The starting design is an 87-residue minibinder that lays a four-stranded sheet across the helices of a eukaryotic 14-3-3 domain-containing protein.

Target: MTSREDLVYLSKLAEQSERYEEMVQYMKQVAEMGTELSVEERNLISVAYKNVVGSRRASWRIISSLEQKEQAKGNTQRVELIKTLLLNSC

Starting design: PRRRLMSREEFELYVRRVVRAIRRRFPGGEVKVYPLFEDDDVFFAIFELKEGRGVYNVIAFFDPEDGSAFYDGDDNARELLRLVREA

Here is the predicted structure of the unmutated complex.
């Protein structure tokens, strides 16, 4: 059983190791405890989500650019592979 | 595509629409908004609802360049999440 203090500590470890998907999951658990978030906890949530979303956005931009290039070359099989990869993006 | 699809003003109007919807649905609740980041690339807000014995959080994140949106939140706050997504 992981206490609120332990979850905050784990989120800080996740931040230091750039494991931002895990950082989000730790801070979601903190938020689900049903009490107001402290300034520190809100900052950790902000850092976690900003990095997860930023990484997904950067990845999406790279993959979308490659899709455009393969489409222009007429590589329809590769375009379909890329579209499959993008289907799991929000 | 490098076209901007959501302005800061449109984001602020969105935030007001969400708060209004939350207050209408949860009239006894206390709503706070924490717009923690505002830069040229993304818009971000945490919506906090204090209702009864609970405190619930939902996050909205918008990429103004391509119009994509990301919503996430407390598993126990499904109605709050719905309001944030649908505003």
């Amino acid at each position: 059983m992981t206490s609120r203090e332990d979850l905050v500590y784990l989120s800080k470890l996740a931040e230091q190791s750039e494991r931002y998907e895990e950082m989000v999951q730790y801070m979601k658990q903190v938020a689900e405890m049903g009490t107001e978030l402290s300034v520190e906890e809100r900052n950790l949530i902000s850092v976690a989500y900003k990095n997860v979303v930023g990484s997904r956005r950067a990845s999406w931009r790279i993959i979308s650019s490659l899709e455009q290039k393969e489409q222009a070359k007429g590589n329809t099989q590769r375009v379909e592979l890329i579209k499959t990869l993008l289907l799991n993006s929000c | 595509p490098r076209r901007r699809l959501m302005s800061r003003e449109e984001f602020e109007l969105y935030v007001r629409r969400v708060v209004r919807a939350i207050r209408r649905r949860f009239p006894g609740g206390e709503v706070k908004v924490y717009p923690l980041f505002e830069d040229d690339d993304v818009f971000f807000a945490i919506f906090e609802l204090k209702e009864g014995r609970g405190v619930y959080n939902v996050i909205a994140f918008f990429d103004p360049e391509d119009g994509s949106a990301f919503y996430d939140g407390d598993d126990n706050a499904r109605e709050l999440l719905r309001l944030v997504r649908e505003a």

At the center, binder Phe44, Ile59, Phe61 and Phe70 cover a patch formed by target Ile45, Ser46, Tyr49, Lys50 and Val53. Around it, binder Asp63 pairs with target Arg57, Asp72 with target Lys28, and Lys32 and Lys50 with target Glu36. Binder Val55 makes a backbone hydrogen bond to Gly34 in a target loop.

All structures and effects on binding described here come from computation, not experiment. Each variant is made from and compared with the template, the best design up to that point.

## Variant 1: D63Y

Binder Asp63, on the third strand, lies against target Arg57 and forms a salt bridge with it. The predicted consequence of D63Y is enhanced binding. Tyr63 gives up the charge pair but packs on both target Val53 and Arg57, while binder Ser68 gains a hydrogen bond to Arg57 and binder Phe61 reaches target Tyr49. A ring probably suits this site because it can cover the valine and lie along the arginine together. This variant becomes the template.

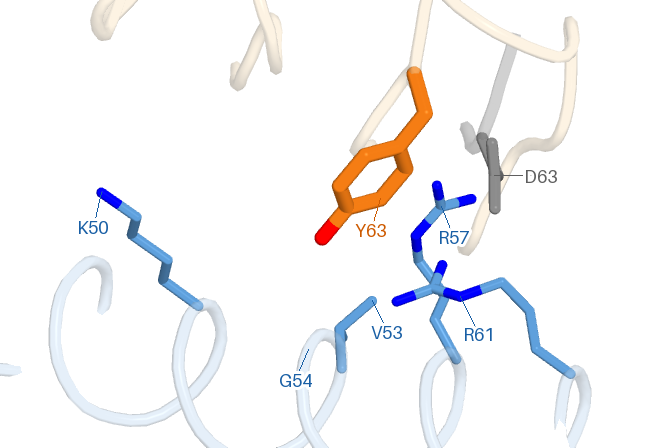
D63Y near target Val53, Arg57 and Arg61, with the old side chain gray, the new one orange and target residues blue. In every panel, a dashed line is a polar contact in that particular model; the discussion ignores those that don't recur across predictions.

## Variant 2: F70L

Binder Phe70, on the fourth strand, rests on target Tyr49 and Val53. Per the model, F70L probably leaves affinity about the same. Leu70 keeps Val53 but loses Tyr49, and binder Ser68 drops its hydrogen bond to target Arg57. A fairly large aliphatic side chain seems able to stand in for the ring. The template is unchanged.

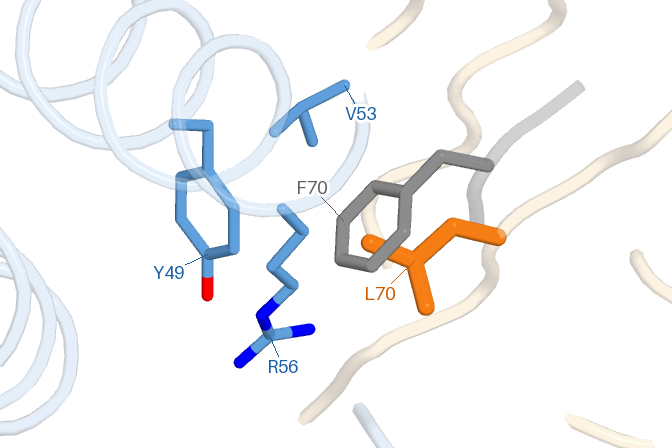
F70L beside target Tyr49, Val53 and Arg56.

## Variant 3: Y63P

Y63P replaces the binder ring that covers target Val53 and Arg57. The calculation suggests poorer binding. Pro63 makes no lasting contact, and the binder shifts, picking up some packing elsewhere but losing the salt bridges from its Glu38 to target Lys50 and its Asp66 to target Arg57. Proline lacks the ring's reach and has no backbone NH to offer a sheet, and either could explain the result. Tyr63 stays.

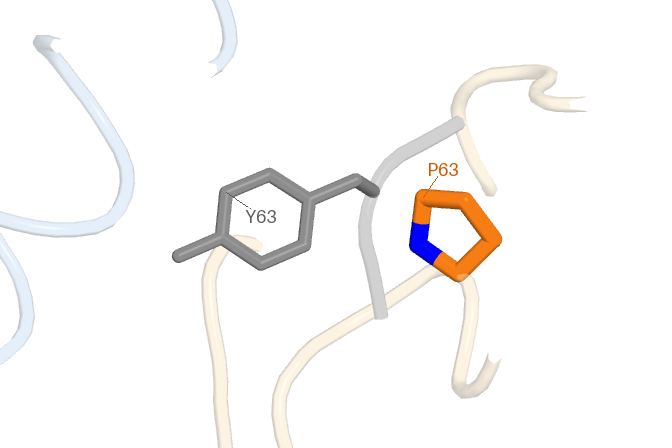
Y63P, with the old binder superimposed on the new pose.

## Variant 4: E38D/I46L/Y63F

In the template, binder Glu38 pairs with target Lys50, Ile46 touches target Arg42, and Tyr63 covers target Val53 and Arg57. With E38D/I46L/Y63F, no net effect on binding is predicted. The shorter Asp38 loses the salt bridge, whereas Leu46 and Phe63 keep their predecessors' partners. This suggests that the ring at 63 matters more than its hydroxyl, although combined edits can mask one another. None is kept.

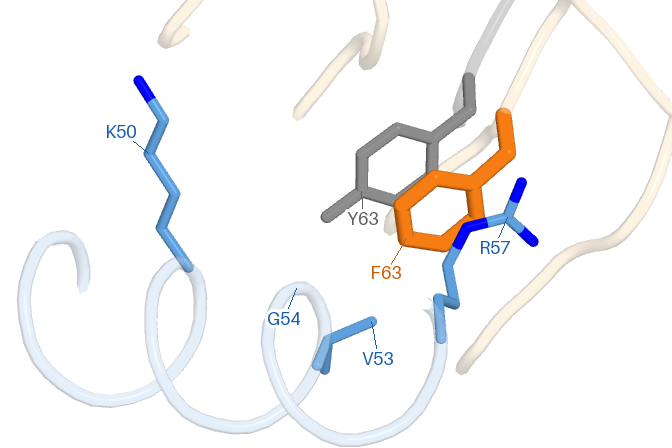
Y63F with target Lys50, Val53, Gly54 and Arg57.

## Variant 5: F70A

F70A trims the binder side chain lying on target Tyr49 and Val53 to a methyl group. The model expects this to lower affinity. Ala70 still touches Val53 but not Tyr49. The tolerated leucine has the same partner, so the difference probably lies in how much nonpolar surface each side chain buries. The template keeps Phe70.

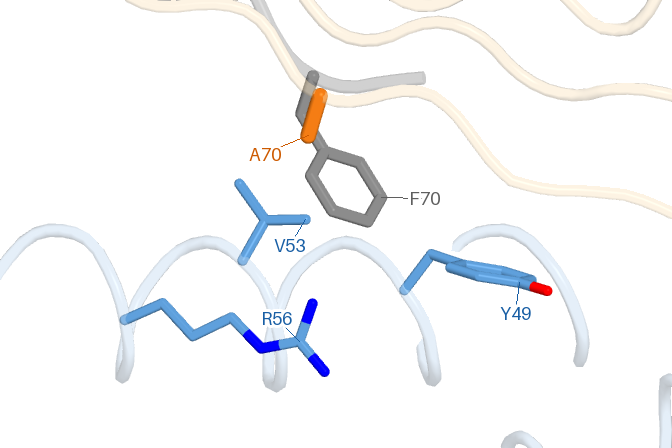
F70A near target Tyr49, Val53 and Arg56.

## Variant 6: I59V

Binder Ile59, on the third strand, sits against target Tyr49. Modelling I59V suggests essentially unchanged binding. Val59 maintains that contact. Both residues are nonpolar and branched at the beta carbon, a shape that favors strands, and isoleucine's extra carbon appears to add little. The edit is not carried forward.

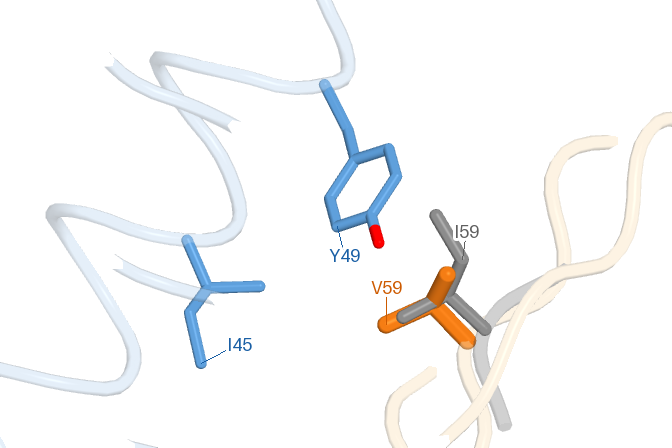
I59V next to target Ile45 and Tyr49.

## Variant 7: Y63Q

Y63Q puts a flexible amide in place of the binder ring on target Val53 and Arg57. What follows is a large predicted impairment of binding. The model cannot place this variant reliably, so its contacts are unknown. Loss of the ring is only part of a likely explanation, since the starting design docks with aspartate here. Glutamine may fail because it supplies neither an aromatic face nor a charge complementary to Arg57. Tyr63 is retained.

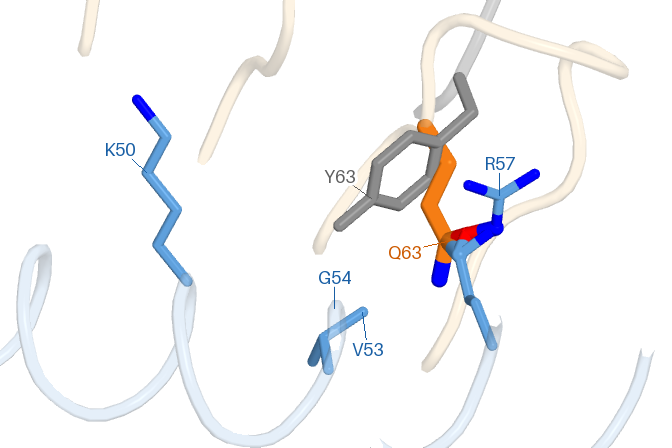
Y63Q with target Lys50, Val53, Gly54 and Arg57.

## Variant 8: F70Q

F70Q makes the binder position facing target Tyr49 and Val53 polar. According to the model, affinity probably falls, and no dependable pose emerges. Glutamine is close to leucine in size, but burying its amide without hydrogen-bond partners would be costly. Together, the substitutions suggest that position 70 needs both bulk and nonpolar character. The template stands.

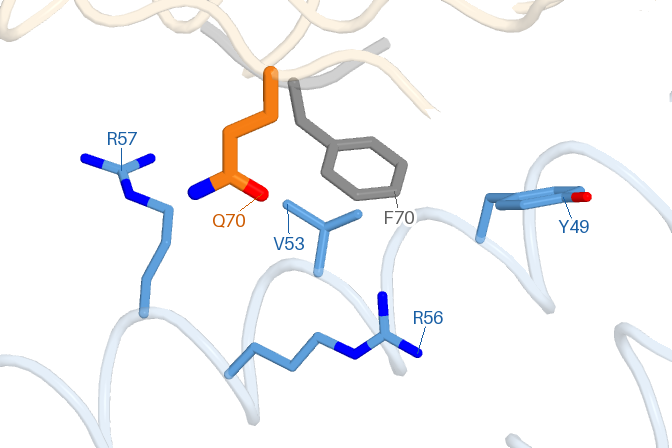
F70Q near target Tyr49, Val53, Arg56 and Arg57.

## Variant 9: E38N/N57D/I59N

Binder Glu38 forms a salt bridge with target Lys50, Asn57 grazes target Ala31 and Leu37, and Ile59 lies on target Tyr49. Evaluating E38N/N57D/I59N suggests much poorer binding, with no trustworthy placement. The Glu38 bridge is lost without net cost in variant 4, so suspicion falls more on the new charge at 57 and the amide at 59, both facing largely nonpolar surface. Their effects cannot be separated, and all three edits are dropped.

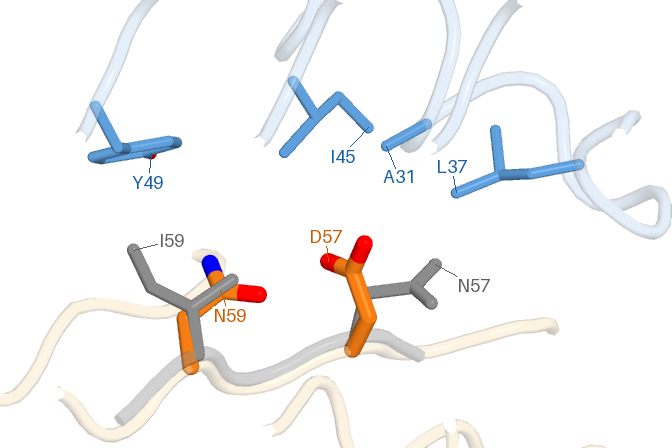
I59N and N57D, with the variant overlaid on the earlier pose, near target Ala31, Leu37, Ile45 and Tyr49.

## Variant 10: D72H

Binder Asp72, on the fourth strand, forms a salt bridge with target Lys28 and both packs against and hydrogen-bonds to target Tyr49. The binder is changed by D72H, and the computed result is impaired binding. The pose becomes uncertain. Histidine is bulkier and mostly neutral, so it probably cannot replace a compact carboxylate that serves both the lysine and the tyrosine hydroxyl. Asp72 remains.

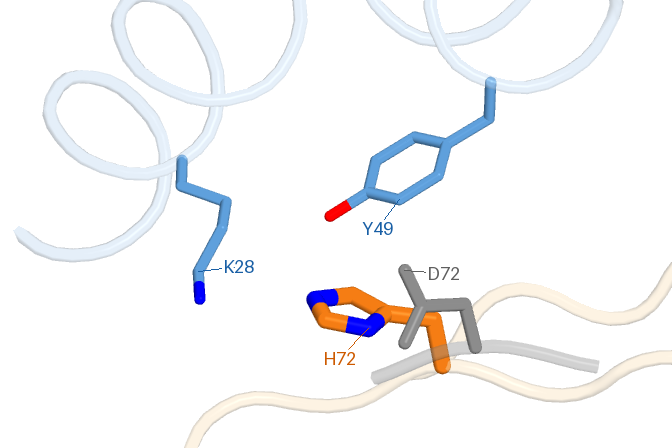
D72H beside target Lys28 and Tyr49.

## Variant 11: L36I/S68D/D72N

Binder Leu36 brushes target Ser46, Ser68 hydrogen-bonds to target Arg57, and Asp72 engages target Lys28 and Tyr49. Per the model, L36I/S68D/D72N probably lowers affinity.

The binder moves. Ile36 packs on Ser46, Asn72 ends up at target Gly34, and Asp68 takes over the bonds to Lys28 and Tyr49. Binder Tyr63 and Phe70 both leave target Val53. It looks as though this lysine and tyrosine attract whichever carboxylate is available, at the expense of the central packing. The edits are discarded.

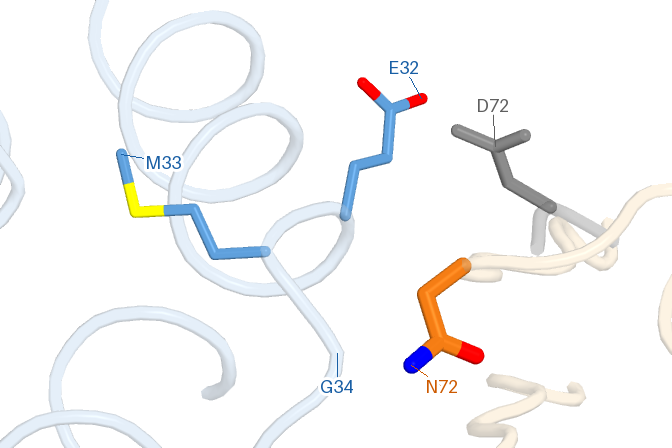
D72N near target Glu32, Met33 and Gly34, with the old binder superimposed on the new pose.

## Variant 12: E48K/I59V/F70L

Binder Glu48 sits close to the like charge of target Glu36, while Ile59 touches target Tyr49 and Phe70 touches Tyr49 and Val53. Calculations on E48K/I59V/F70L point to little change in binding. Lys48 hydrogen-bonds to the backbone of target Ala31, Val59 keeps Tyr49, and Leu70 keeps only Val53. The latter two edits are each neutral alone, so relieving the apparent repulsion seems to bring little. The template is unaltered.

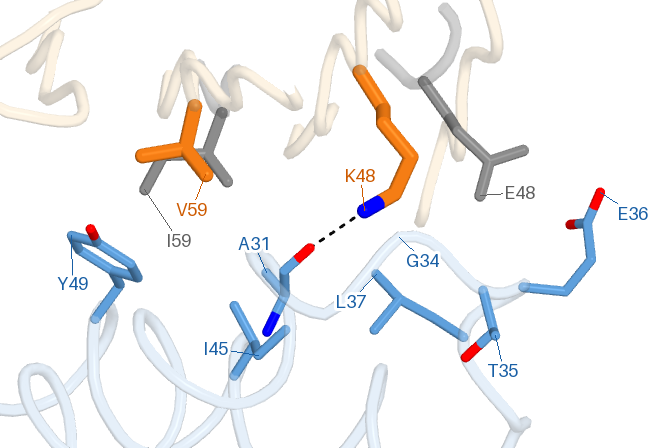
E48K and I59V among target Ala31, Glu36, Leu37, Ile45 and Tyr49.

## Variant 13: D72P

D72P removes the binder carboxylate that holds target Lys28 and Tyr49. The predicted effect is a severe impairment of binding, and no convincing pose is found. Proline can make neither polar interaction and may also distort the fourth strand, which could explain why it fares worse than histidine. The edit is rejected.

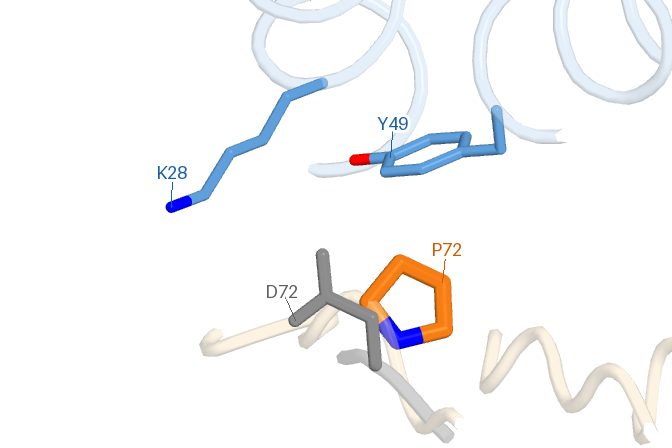
D72P near target Lys28 and Tyr49.

## Variant 14: K32R/K50I/D66N

In the template, binder Lys32 only skims target Glu36, binder Lys50 packs on it and forms a salt bridge, and binder Asp66 pairs with target Arg57. The model indicates that K32R/K50I/D66N sharply lowers affinity, leaving the binder without a reliable position. K32R preserves charge, but the other edits remove charge pairs on opposite sides of the interface. That loss is a plausible cause, though no single edit can be blamed. None is adopted.

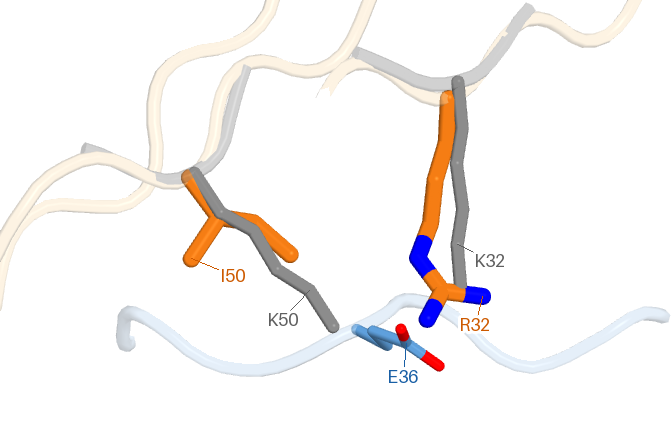
K32R and K50I near target Glu36, with the variant overlaid on the earlier pose.

## Variant 15: F61L

Binder Phe61, midway along the third strand, packs on target Tyr49 and Lys50. Modelling F61L suggests far better binding. Leu61 keeps both partners and also reaches target Val53. The smaller, branched side chain may nestle among these helical residues more closely than a flat ring, although the modest change in contacts does not fully account for so large a gain. This variant becomes the template.

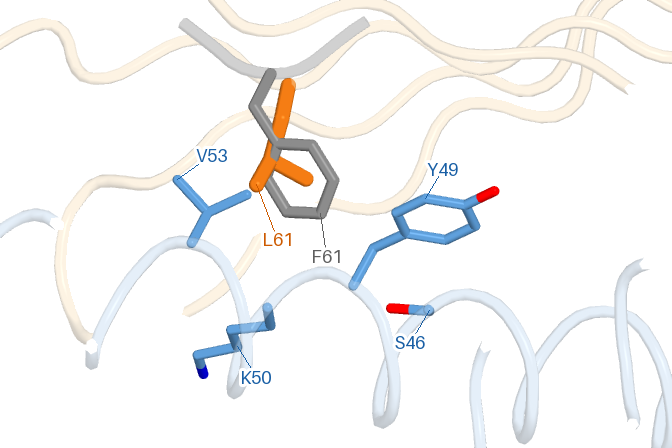
F61L with target Ser46, Tyr49, Lys50 and Val53.

## Variant 16: I46V/D72A/D74T

Binder Ile46 touches target Arg42, Asp72 bonds to target Lys28 and Tyr49, and Asp74 lies against target Glu32. After I46V/D72A/D74T, binding is predicted to be greatly impaired. Val46 loses Arg42, Ala72 merely packs on Tyr49, and Thr74 touches target Ala31 and Glu32. The missing carboxylate at 72 is the likeliest cause given the other substitutions there, but the accompanying edits may contribute. The template stays as it is.

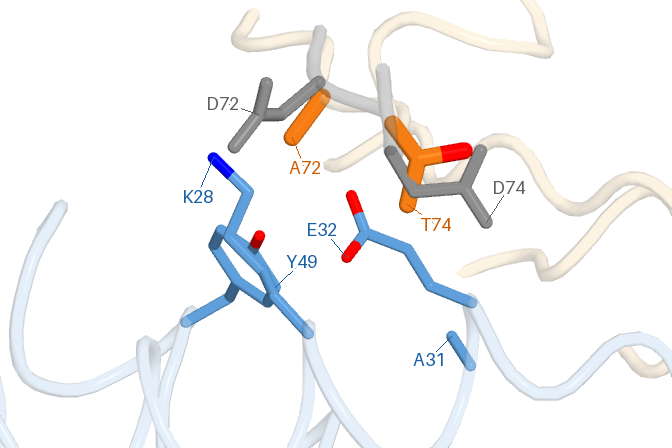
D74T and D72A near target Lys28, Ala31, Glu32 and Tyr49.

## Variant 17: D72H

D72H is now made in the template containing Leu61, where binder Asp72 still engages target Lys28 and Tyr49. Per the model, it probably lowers affinity here too. This time there is a pose to inspect, in which His72 packs on both residues but forms neither the salt bridge nor the hydrogen bond. Simple contact appears to be a poor substitute for these polar interactions. Asp72 is kept.

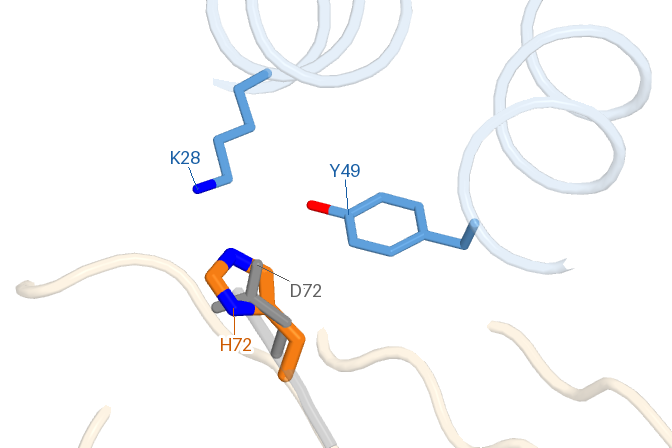
D72H with target Lys28 and Tyr49.

## Variant 18: G52R/D74G/N76R

All three edits fall in binder loops. Gly52 and Asn76 have no consistent target partner, and Asp74 lies against target Glu32. Evaluating G52R/D74G/N76R suggests better binding.

Arg52 makes no stable contact and Gly74 scarcely reaches Glu32, but Arg76 packs on Glu32 and forms hydrogen bonds with it involving the backbone of each residue. Binder Asp75 also gains a backbone hydrogen bond to Glu32, while binder Lys32 loses a salt bridge to target Glu36. Removing an acid and adding a base beside this glutamate plausibly helps, though the credit cannot be divided. The edits are carried forward together.

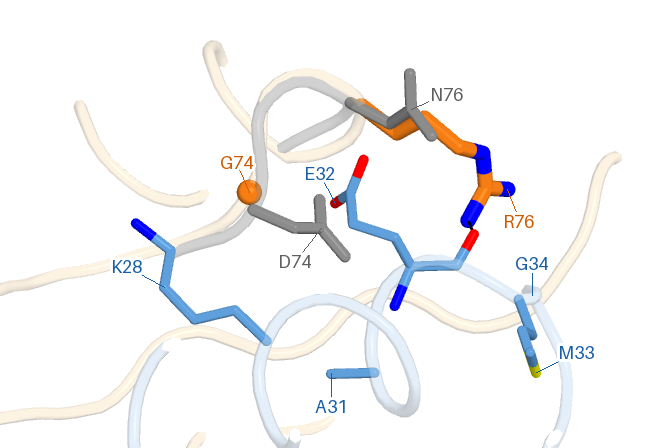
N76R and D74G near target Lys28, Ala31, Glu32, Met33 and Gly34.

## The resulting design and the target's preferences

Variant 18 is the best design overall. It carries G52R/F61L/D63Y/D74G/N76R, has a confidently modelled interface and is predicted to bind far better than the starting design.

Final design: PRRRLMSREEFELYVRRVVRAIRRRFPGGEVKVYPLFEDDDVFFAIFELKERRGVYNVIALFYPEDGSAFYDGGDRARELLRLVREA

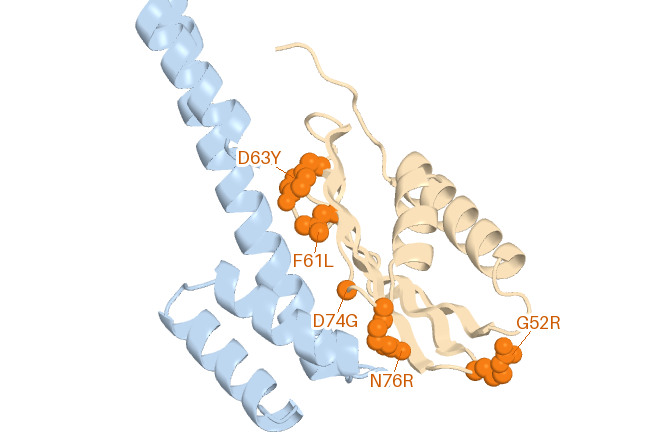
The whole final complex, with the target pale blue, the binder pale orange and side chains that differ from the start as orange spheres.

The predictions favor well-fitted nonpolar side chains over target Tyr49, Lys50 and Val53. Binder position 61 prefers leucine to phenylalanine, 70 accepts either, and 59 accepts isoleucine or valine. Position 63 does best with an aromatic ring spanning target Val53 and Arg57.

Around this center, they favor complementary polar groups, most clearly binder Asp72 against target Lys28 and Tyr49. On evidence from combined edits only, they also favor keeping binder Lys50 opposite target Glu36 and Asp66 opposite target Arg57, and giving the loop beside target Glu32 glycine at 74 and arginine at 76.

The changes to avoid, by the same predictions, are alanine at 70, glutamine at 63 or 70, proline at 63 or 72, and loss of the carboxylate at 72, for which an acid at 68 does not appear to compensate.